# Minibinder substitutions against holo-[acyl-carrier-protein] synthase

A tyrosine stands at one end of the binding site on holo-[acyl-carrier-protein] synthase from Proteocatella, just past a short loop that carries an arginine. Much of the remaining site is a face of strands bearing valine, isoleucine, methionine, serine and threonine. All structures and outcomes here are computed, not measured, so any effect on binding may be mistaken.

Target sequence: MAVFGVGTDIIEIERISDILSRGDRFLDRVLTANEREYLRERGMKHESVASMWCAKEAVAKALGTGIRGFEMKDIEIIHDDLGKPAVLLHSGASETAERLGAGSILLSISHCRQYAVAMCVIEKREGAL

Starting binder: GKEEEKKAFEAMFQRMLEAAAEAFRAIRNSPELSDAEKSRFYLALLSFLADFMDAFEENFGDDDFDFDYDDDN

In silico complex, binder last:
């Protein structure tokens, strides 16, 4: 396995709680419609919102500092039938990953009451490009 | 309580240590990475672990954080 990039993030859940108390702009800017529905069905828990944010930050960092042309909602966190997180890239994030040769995105997420954490390893893409 | 919160924090840290160990091995075994790229990624993982220690001190201040791998049984 060849590594393309590594990214990590940790955030206090209280910081997310504070942001959410100011209105919906964070959710509108950061989350896709699918992510909002996923969270809404589970009570919009602040630890879950923080976990998604951490995951997106870790992925963005793994793609590289100074990558232009994408927003946080371009990095979508999805869950399989067993609840395991995975990543879909859209729009500018997908274009950046393709241009740079980034392949599979491996993601680990965890939280406790105070913190959410994420770690991301991106493998180099194999193939003609 | 505070004891449950400390245990949850330590469990979270242990899971991330395991993920970090896997990432360190993947970086080391990546033949196309330059020494500079490997160093950048190692620093990112070390900075991440340092952030955990800062978070522990902010929340549990007077208690030292111990790894599960300390010498005591």
């Amino acid at each position: 396995m060849a590594v393309f990039g590594v990214g990590t993030d940790i955030i206090e859940i209280e910081r997310i709680s504070d942001i959410l108390s100011r209105g919906d702009r964070f959710l509108d800017r950061v989350l896709t419609a699918n992510e909002r529905e996923y969270l809404r069905e589970r009570g919009m828990k602040h630890e879950s919102v923080a976990s998604m944010w951490c995951a997106k930050e870790a992925v963005a960092k793994a793609l590289g500092t100074g990558i232009r042309g994408f927003e946080m909602k371009d990095i979508e966190i999805i869950h399989d039938d067993l609840g395991k997180p995975a990543v879909l890239l859209h729009s500018g994030a997908s274009e950046t990953a393709e241009r740079l040769g980034a392949g599979s995105i491996l993601l680990s997420i965890s939280h406790c009451r105070q913190y959410a954490v994420a770690m991301c390893v991106i493998e180099k893409r194999e193939g003609a490009l | 309580g505070k004891e449950e919160e400390k245990k949850a924090f330590e469990a979270m840290f242990q899971r991330m240590l395991e993920a970090a160990a896997e990432a360190f091995r993947a970086i080391r075994n990546s033949p196309e990475l330059s020494d500079a790229e490997k160093s950048r990624f190692y620093l990112a993982l070390l900075s991440f672990l340092a952030d955990f220690m800062d978070a522990f001190e902010e929340n549990f201040g007077d208690d030292d954080f111990d790894f599960d791998y300390d010498d005591d049984n």

The 73-residue binder lays two helices, joined by a loop, across this face. Every substitution is in the binder, and each mutant is compared with the reference, meaning the best design up to that point.

## Arginine 15 to aspartate

Aspartate at this first-helix position improves predicted binding. The original arginine hydrogen bonds to target Ser110, and Asp15 keeps that bond while also packing against the serine. A short polar side chain may suit such a small neighbor better than a long, flexible one. The mutant becomes the reference.

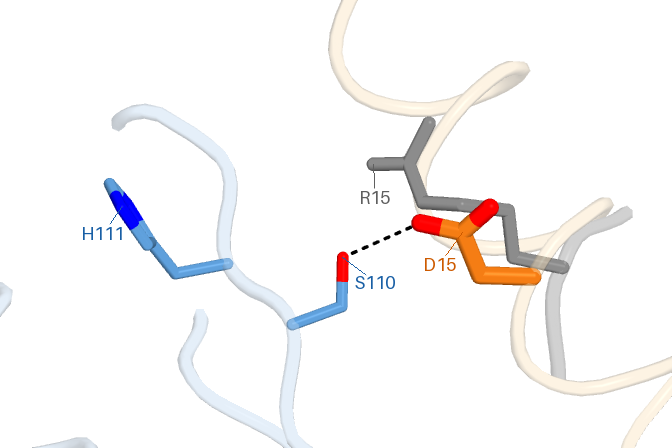
Arginine 15 to aspartate beside target Ser110 and His111, with the old side chain gray, the new one orange and target residues blue. These views use one predicted model apiece and draw its polar contacts as dashes; the text follows the consensus of the predictions, so the two can differ.

## Phenylalanine 48 to tyrosine

With tyrosine here, the design comes out behind in the prediction. Phe48, on the second helix, rests on target Thr8, Val117 and Met119, whereas the mutant cannot be placed reliably on the target. The added hydroxyl may be unwelcome in this mostly nonpolar patch. Phe48 stays.

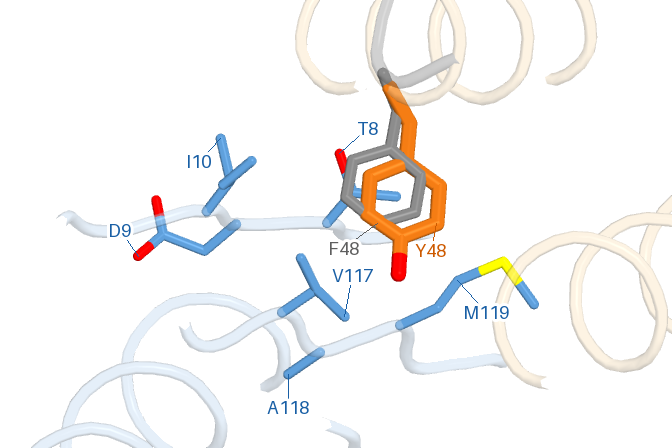
Phenylalanine 48 to tyrosine, with target Thr8, Ile10, Val117 and Met119.

## Alanine 44 to glutamate

Glutamate at position 44 is expected to enhance affinity greatly. The second-helix alanine only grazes target Thr8. Glu44 lies along target Val6, Gly7 and Thr8 and hydrogen bonds to both the backbone and side chain of the threonine, while binder Phe41 regains a contact with target Phe4. The longer side chain seems to fill unused space and find polar partners there. It is carried forward.

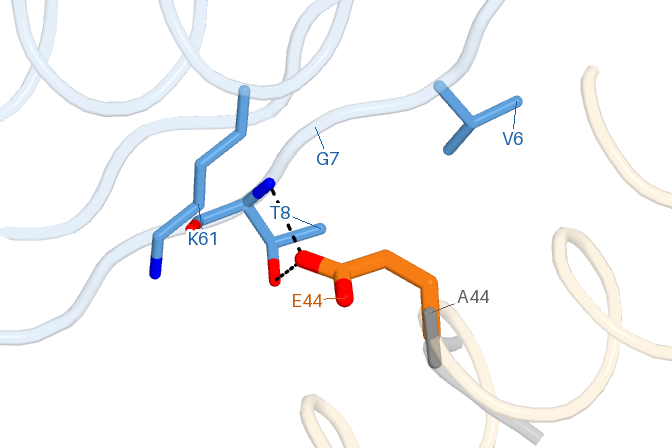
Alanine 44 to glutamate, with target Val6, Gly7, Thr8 and Lys61.

## Glutamate 37 to glutamine

Predicted binding is essentially unchanged by glutamine. Neither side chain at this second-helix position makes lasting contact with the target, which probably explains why removing the charge matters so little. The reference keeps Glu37.

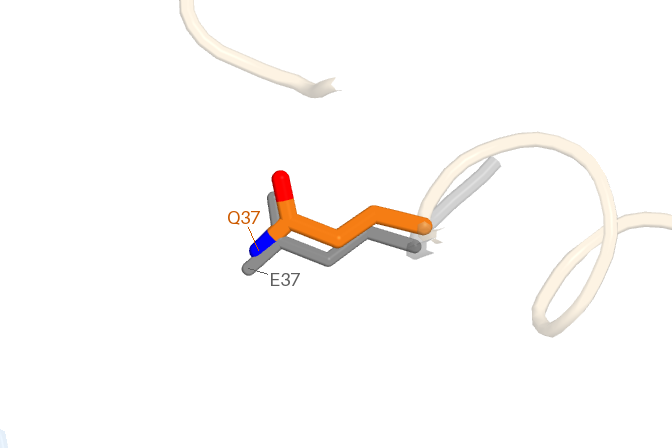
Glutamate 37 to glutamine, with no target residue near enough to draw.

## Glutamate 44 to tryptophan

Tryptophan in place of Glu44 sharply reduces predicted binding, and no dependable model of the complex emerges. The carboxylate that bonded to target Thr8 is gone, and the bulky indole may not fit against the strand. The substitution is dropped.

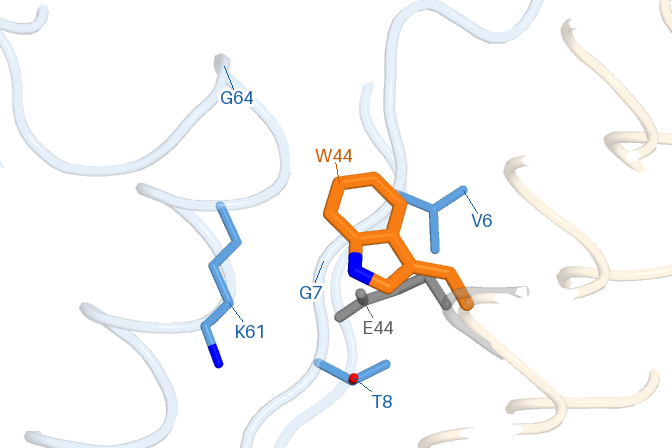
Glutamate 44 to tryptophan, with target Val6, Gly7, Thr8, Lys61 and Gly64.

## Alanine 26 to leucine, glutamate 44 to alanine, phenylalanine 48 to leucine and alanine 55 to isoleucine

Together these substitutions put the mutant far behind in the prediction. On the second helix, Ala44 gives up the hydrogen bonds to target Thr8, although Leu48 and Ile55 both reach target Ile10. On the first, Leu26 only brushes the target, and Glu5 loses its salt bridge to target Arg113. Undoing the earlier gain at position 44 is a likely cause, but the effects cannot be separated. None is kept.

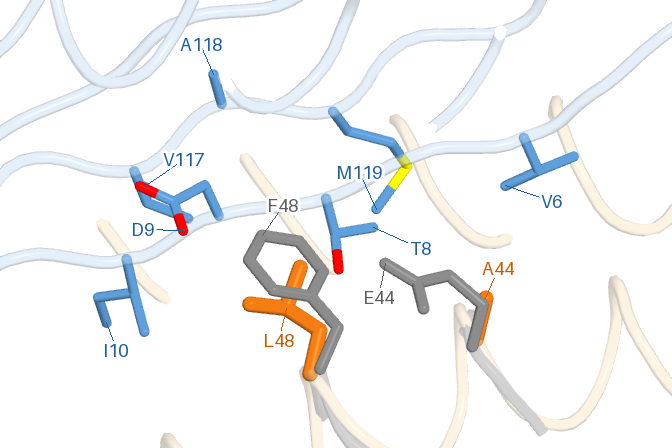
Phenylalanine 48 to leucine and glutamate 44 to alanine, with target Val6, Thr8, Ile10, Val117 and Met119.

## Phenylalanine 48 to asparagine

Asparagine here is expected to reduce affinity considerably. Asn48 still meets target Thr8 but loses the ring's contact with target Val117. A small amide is probably poor cover for this hydrophobic surface, and a new salt bridge from binder Glu32 to target Lys124 does not compensate. The reference stands.

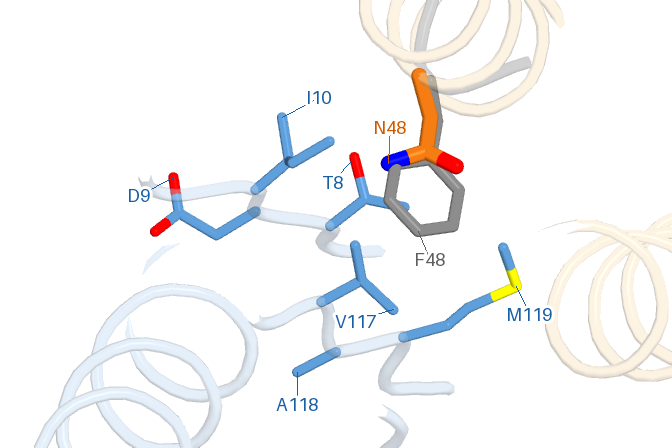
Phenylalanine 48 to asparagine, with target Thr8, Ile10, Val117 and Met119.

## Aspartate 51 to serine and phenylalanine 52 to tryptophan

Predicted binding is much reduced for this second-helix pair. Ser51 largely withdraws from target Ile10, which the aspartate packed against, while Trp52 adds Ile10 to the existing contact with target Val117. Binder Asp15 also loses its hydrogen bond to target Ser110. The larger ring might shift the helices, though either substitution could be responsible. Both are discarded.

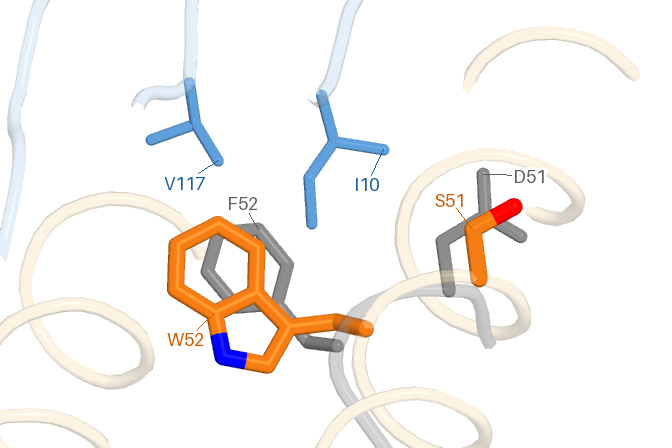
Aspartate 51 to serine and phenylalanine 52 to tryptophan, with target Ile10 and Val117.

## Aspartate 15 to glutamine, alanine 23 to leucine, isoleucine 27 to tryptophan and phenylalanine 60 to asparagine

This mutant comes out far behind in the prediction, with its position on the target uncertain. In the reference's first helix, Asp15 bonds to target Ser110, Ile27 rests on target Val3, and Ala23 sits close to target Met119 and Val121. Phe60, on the second helix, skims target Gln114. Extra bulk at positions 23 and 27 could crowd the strands, but no single cause is established. The set is not kept.

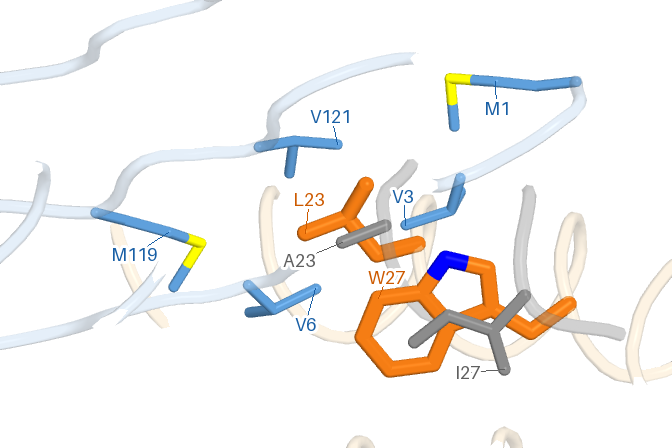
Isoleucine 27 to tryptophan and alanine 23 to leucine, with target Met1, Val3, Val6, Met119 and Val121.

## Alanine 8 to glutamate and glutamate 44 to isoleucine

The pair improves predicted binding. On the first helix, Ala8 hardly reaches target Cys112, whereas Glu8 packs against it and forms a salt bridge and a backbone hydrogen bond with target Arg113. Ile44 loses the bonds to target Thr8 and touches that strand only lightly, so those bonds are evidently dispensable in this combination. The new charge pairing plausibly drives the gain, although neither substitution is tested alone. Both enter the reference.

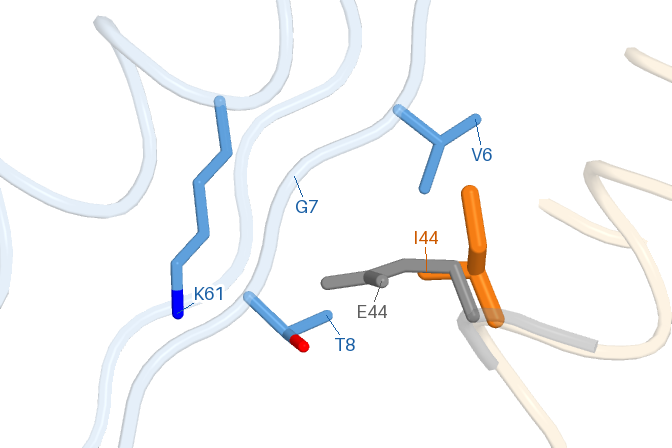
Glutamate 44 to isoleucine, with target Val6, Gly7, Thr8 and Lys61.

## Phenylalanine 48 to methionine and phenylalanine 52 to tryptophan

These substitutions are expected to reduce affinity by a wide margin. Met48 holds on to target Thr8 and Met119 but loses Val117, while Trp52 again spans target Ile10 and Val117. Both mutants containing Trp52 fare badly, which casts suspicion on its size without isolating it. The phenylalanines remain.

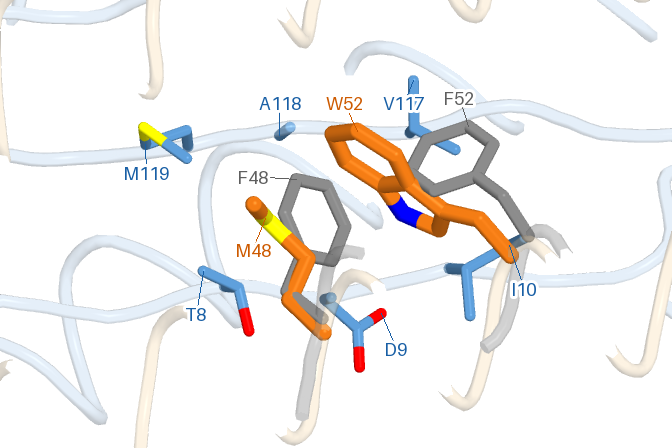
Phenylalanine 48 to methionine and phenylalanine 52 to tryptophan, with target Thr8, Ile10, Val117 and Met119.

## Proline 31 to glycine

Glycine in the connecting loop leaves predicted binding about the same. Position 31 has no persistent target contact with either residue, and a new contact between binder Glu32 and target Ala2 brings no clear benefit. Pro31 is retained.

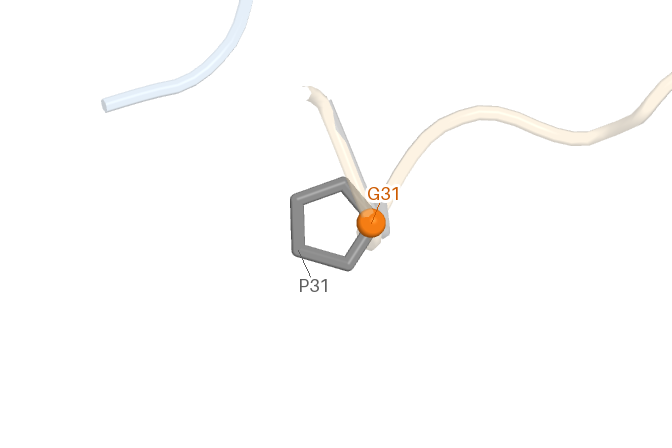
Proline 31 to glycine, with no target residue within drawing range.

## Aspartate 15 to isoleucine and glutamate 32 to phenylalanine

Predicted binding is reduced with these two hydrophobic replacements. Ile15 packs on target Ser110 but cannot hydrogen bond to it. In the loop, Phe32 trades glancing contacts with target Ala2 and Lys124 for packing on target Leu129, and binder Ala20 loses target Met119. The missing serine bond may contribute to the decline. Neither substitution is adopted.

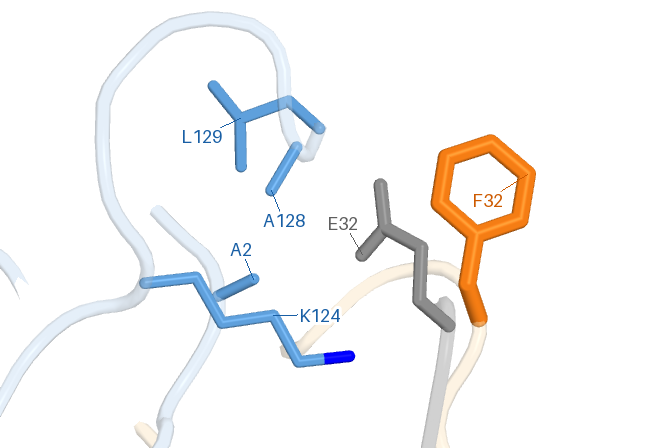
Glutamate 32 to phenylalanine, with target Ala2, Lys124, Ala128 and Leu129.

## Proline 31 to glycine and phenylalanine 48 to leucine

This combination comes out roughly level in the prediction. Gly31 again stays clear of the target. Leu48 keeps target Thr8 and Val117 but loses Met119, while binder Phe52 picks up target Ile10. Since the glycine is neutral alone, leucine appears to be an adequate substitute for the ring. The reference does not change.

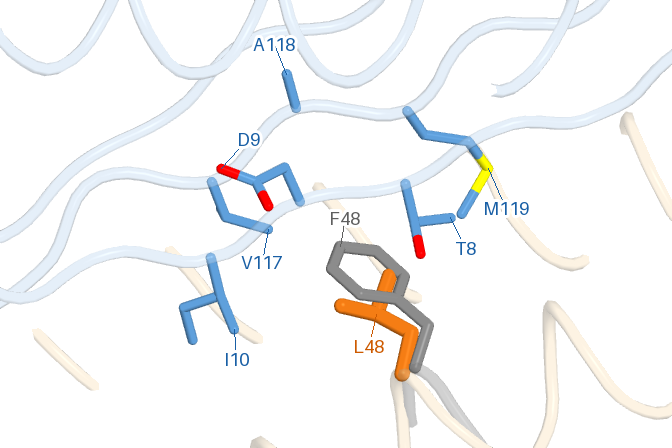
Phenylalanine 48 to leucine, with target Thr8, Ile10, Val117 and Met119.

## Phenylalanine 48 to leucine, phenylalanine 52 to methionine, alanine 55 to isoleucine and asparagine 59 to leucine

With these second-helix substitutions, the mutant comes out ahead in the prediction. Leu48 exchanges target Met119 for Ile10 while keeping Thr8 and Val117. Met52 preserves the packing on target Val117, and Ile55 that on target Tyr115. Leu59 gives up the asparagine's hydrogen bond to the tyrosine and makes only faint contact. Aliphatic side chains may fit this stretch better as a group, but the contacts do not single out a cause. All four are carried forward.

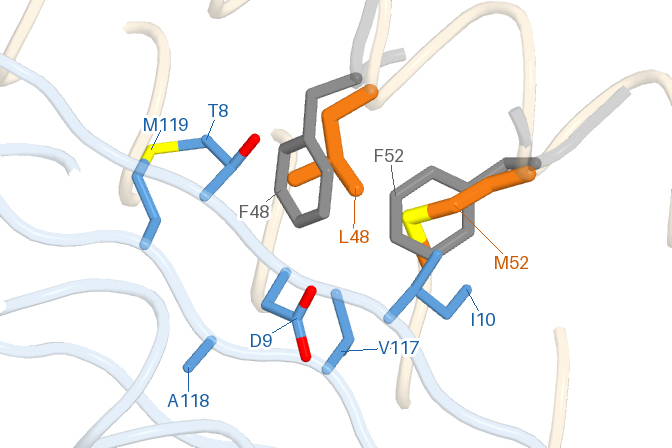
Phenylalanine 48 to leucine and phenylalanine 52 to methionine, with target Thr8, Ile10, Val117 and Met119.

## Glutamate 5 to leucine, alanine 26 to valine, isoleucine 44 to tyrosine and isoleucine 55 to serine

Predicted binding is severely reduced, and the mutant finds no trustworthy placement. In the reference, first-helix Glu5 forms a salt bridge with target Arg113 and a hydrogen bond with Gln114, neither of which leucine can make. Ile44 packs on target Val6 and Ile55 on target Tyr115, while Ala26 is marginal. Lost polar bonds, a large ring at 44 and less hydrophobic cover at 55 could all contribute. The set is dropped.

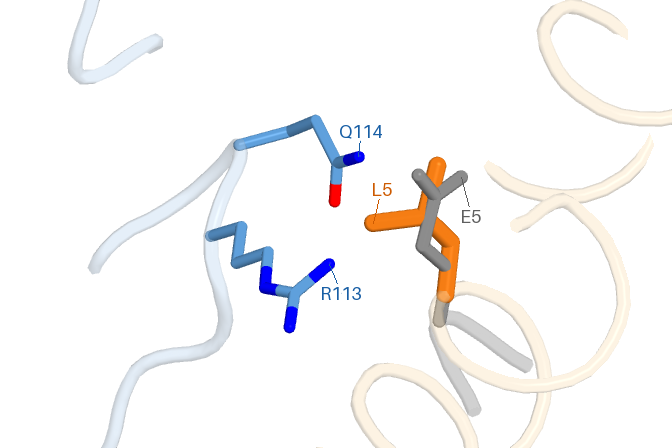
Glutamate 5 to leucine, with target Arg113 and Gln114.

## Aspartate 51 to lysine

Reversing this charge has no appreciable effect on predicted binding. Asp51 has no steady target contact in the current reference, and Lys51 reaches target Ile10. That added packing is apparently too peripheral to matter, and Asp51 stays.

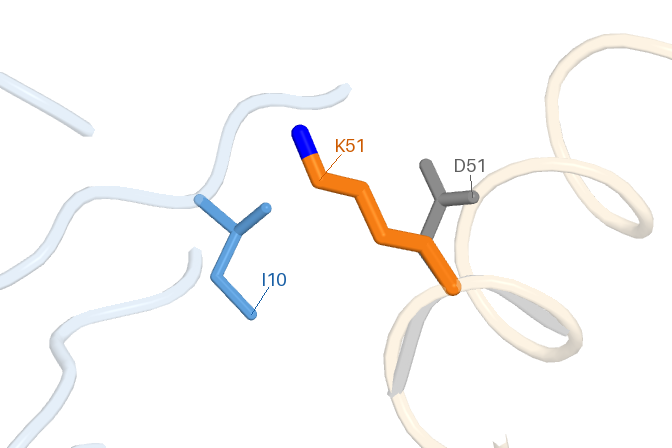
Aspartate 51 to lysine, with target Ile10.

## Alanine 26 to leucine

Leucine at this position, tested alone, is expected to leave affinity much as it was. Ala26 grazes target Val3, and Leu26 extends toward target Leu106, Val121 and Glu123 without packing firmly on any. There seems to be room here but little to gain. The alanine is kept.

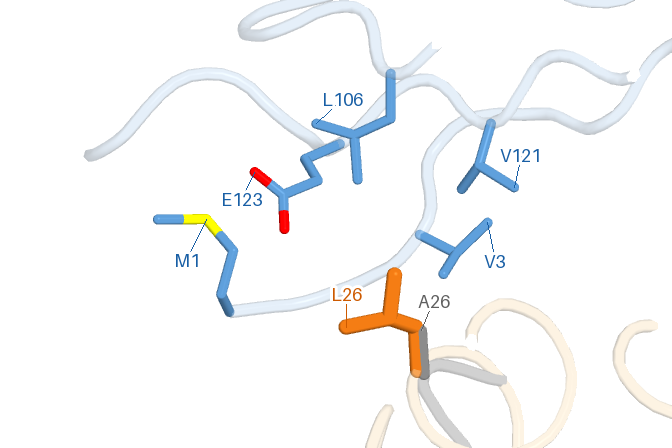
Alanine 26 to leucine, with target Met1, Val3, Leu106, Val121 and Glu123.

## Glutamate 32 to glycine

Predicted binding is effectively unchanged without this loop side chain. Both residues lie at the fringe of target Lys124, so the glutamate probably contributes little. Binder Ser30 and Pro31 gain packing on target Val3 and Ala2 respectively, to no net advantage. The reference is retained.

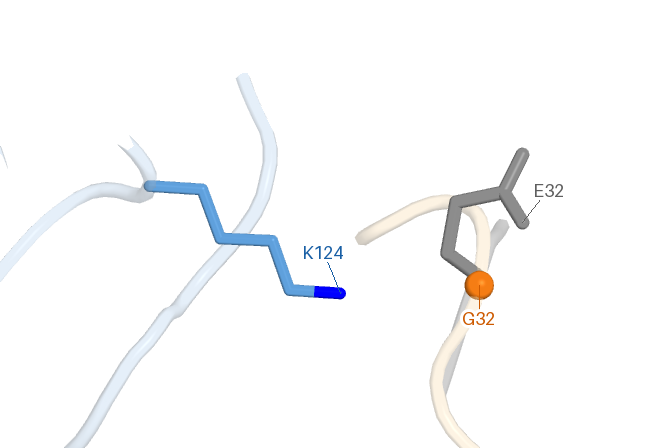
Glutamate 32 to glycine, with target Lys124.

## The best design and what the target favors

The best design carries Glu8, Asp15, Ile44, Leu48, Met52, Ile55 and Leu59. It comes out far ahead of the starting binder in the prediction, with a confidently modelled interface.

Final binder: GKEEEKKEFEAMFQDMLEAAAEAFRAIRNSPELSDAEKSRFYLILLSLLADMMDIFEELFGDDDFDFDYDDDN

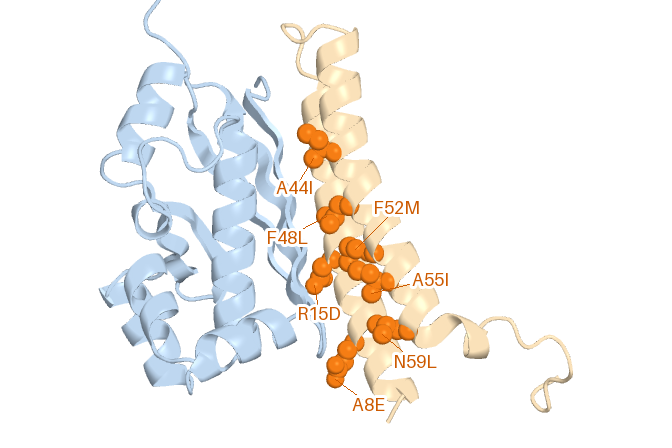
The whole final complex, with the target pale blue, the binder pale orange and side chains that differ from the start as orange spheres.

On the first helix, the predictions favor glutamates at 5 and 8 to pair with target Arg113, and a short hydrogen-bonding aspartate at 15 for target Ser110. Binder Met12, Met16, Ala20, Ile27, Phe41 and Leu45 provide nonpolar cover from target Tyr115 across to Val3, though none is varied alone.

On the second helix, they favor phenylalanine or leucine at 48, in contact with target Thr8 and Val117. Leu48 does best alongside Met52, Ile55 and Leu59, with Ile55 against target Tyr115. Position 44 suits a medium-sized side chain: glutamate bonded to target Thr8, or isoleucine, which is tested in the company of Glu8.

The predictions argue against asparagine or tyrosine at 48 and tryptophan at 44. Tryptophan at 52, tyrosine at 44 and added bulk at 23 and 27 are also suspect, although they appear only in combinations. Single substitutions at the peripheral positions 26, 31, 32, 37 and 51 make little difference to predicted binding.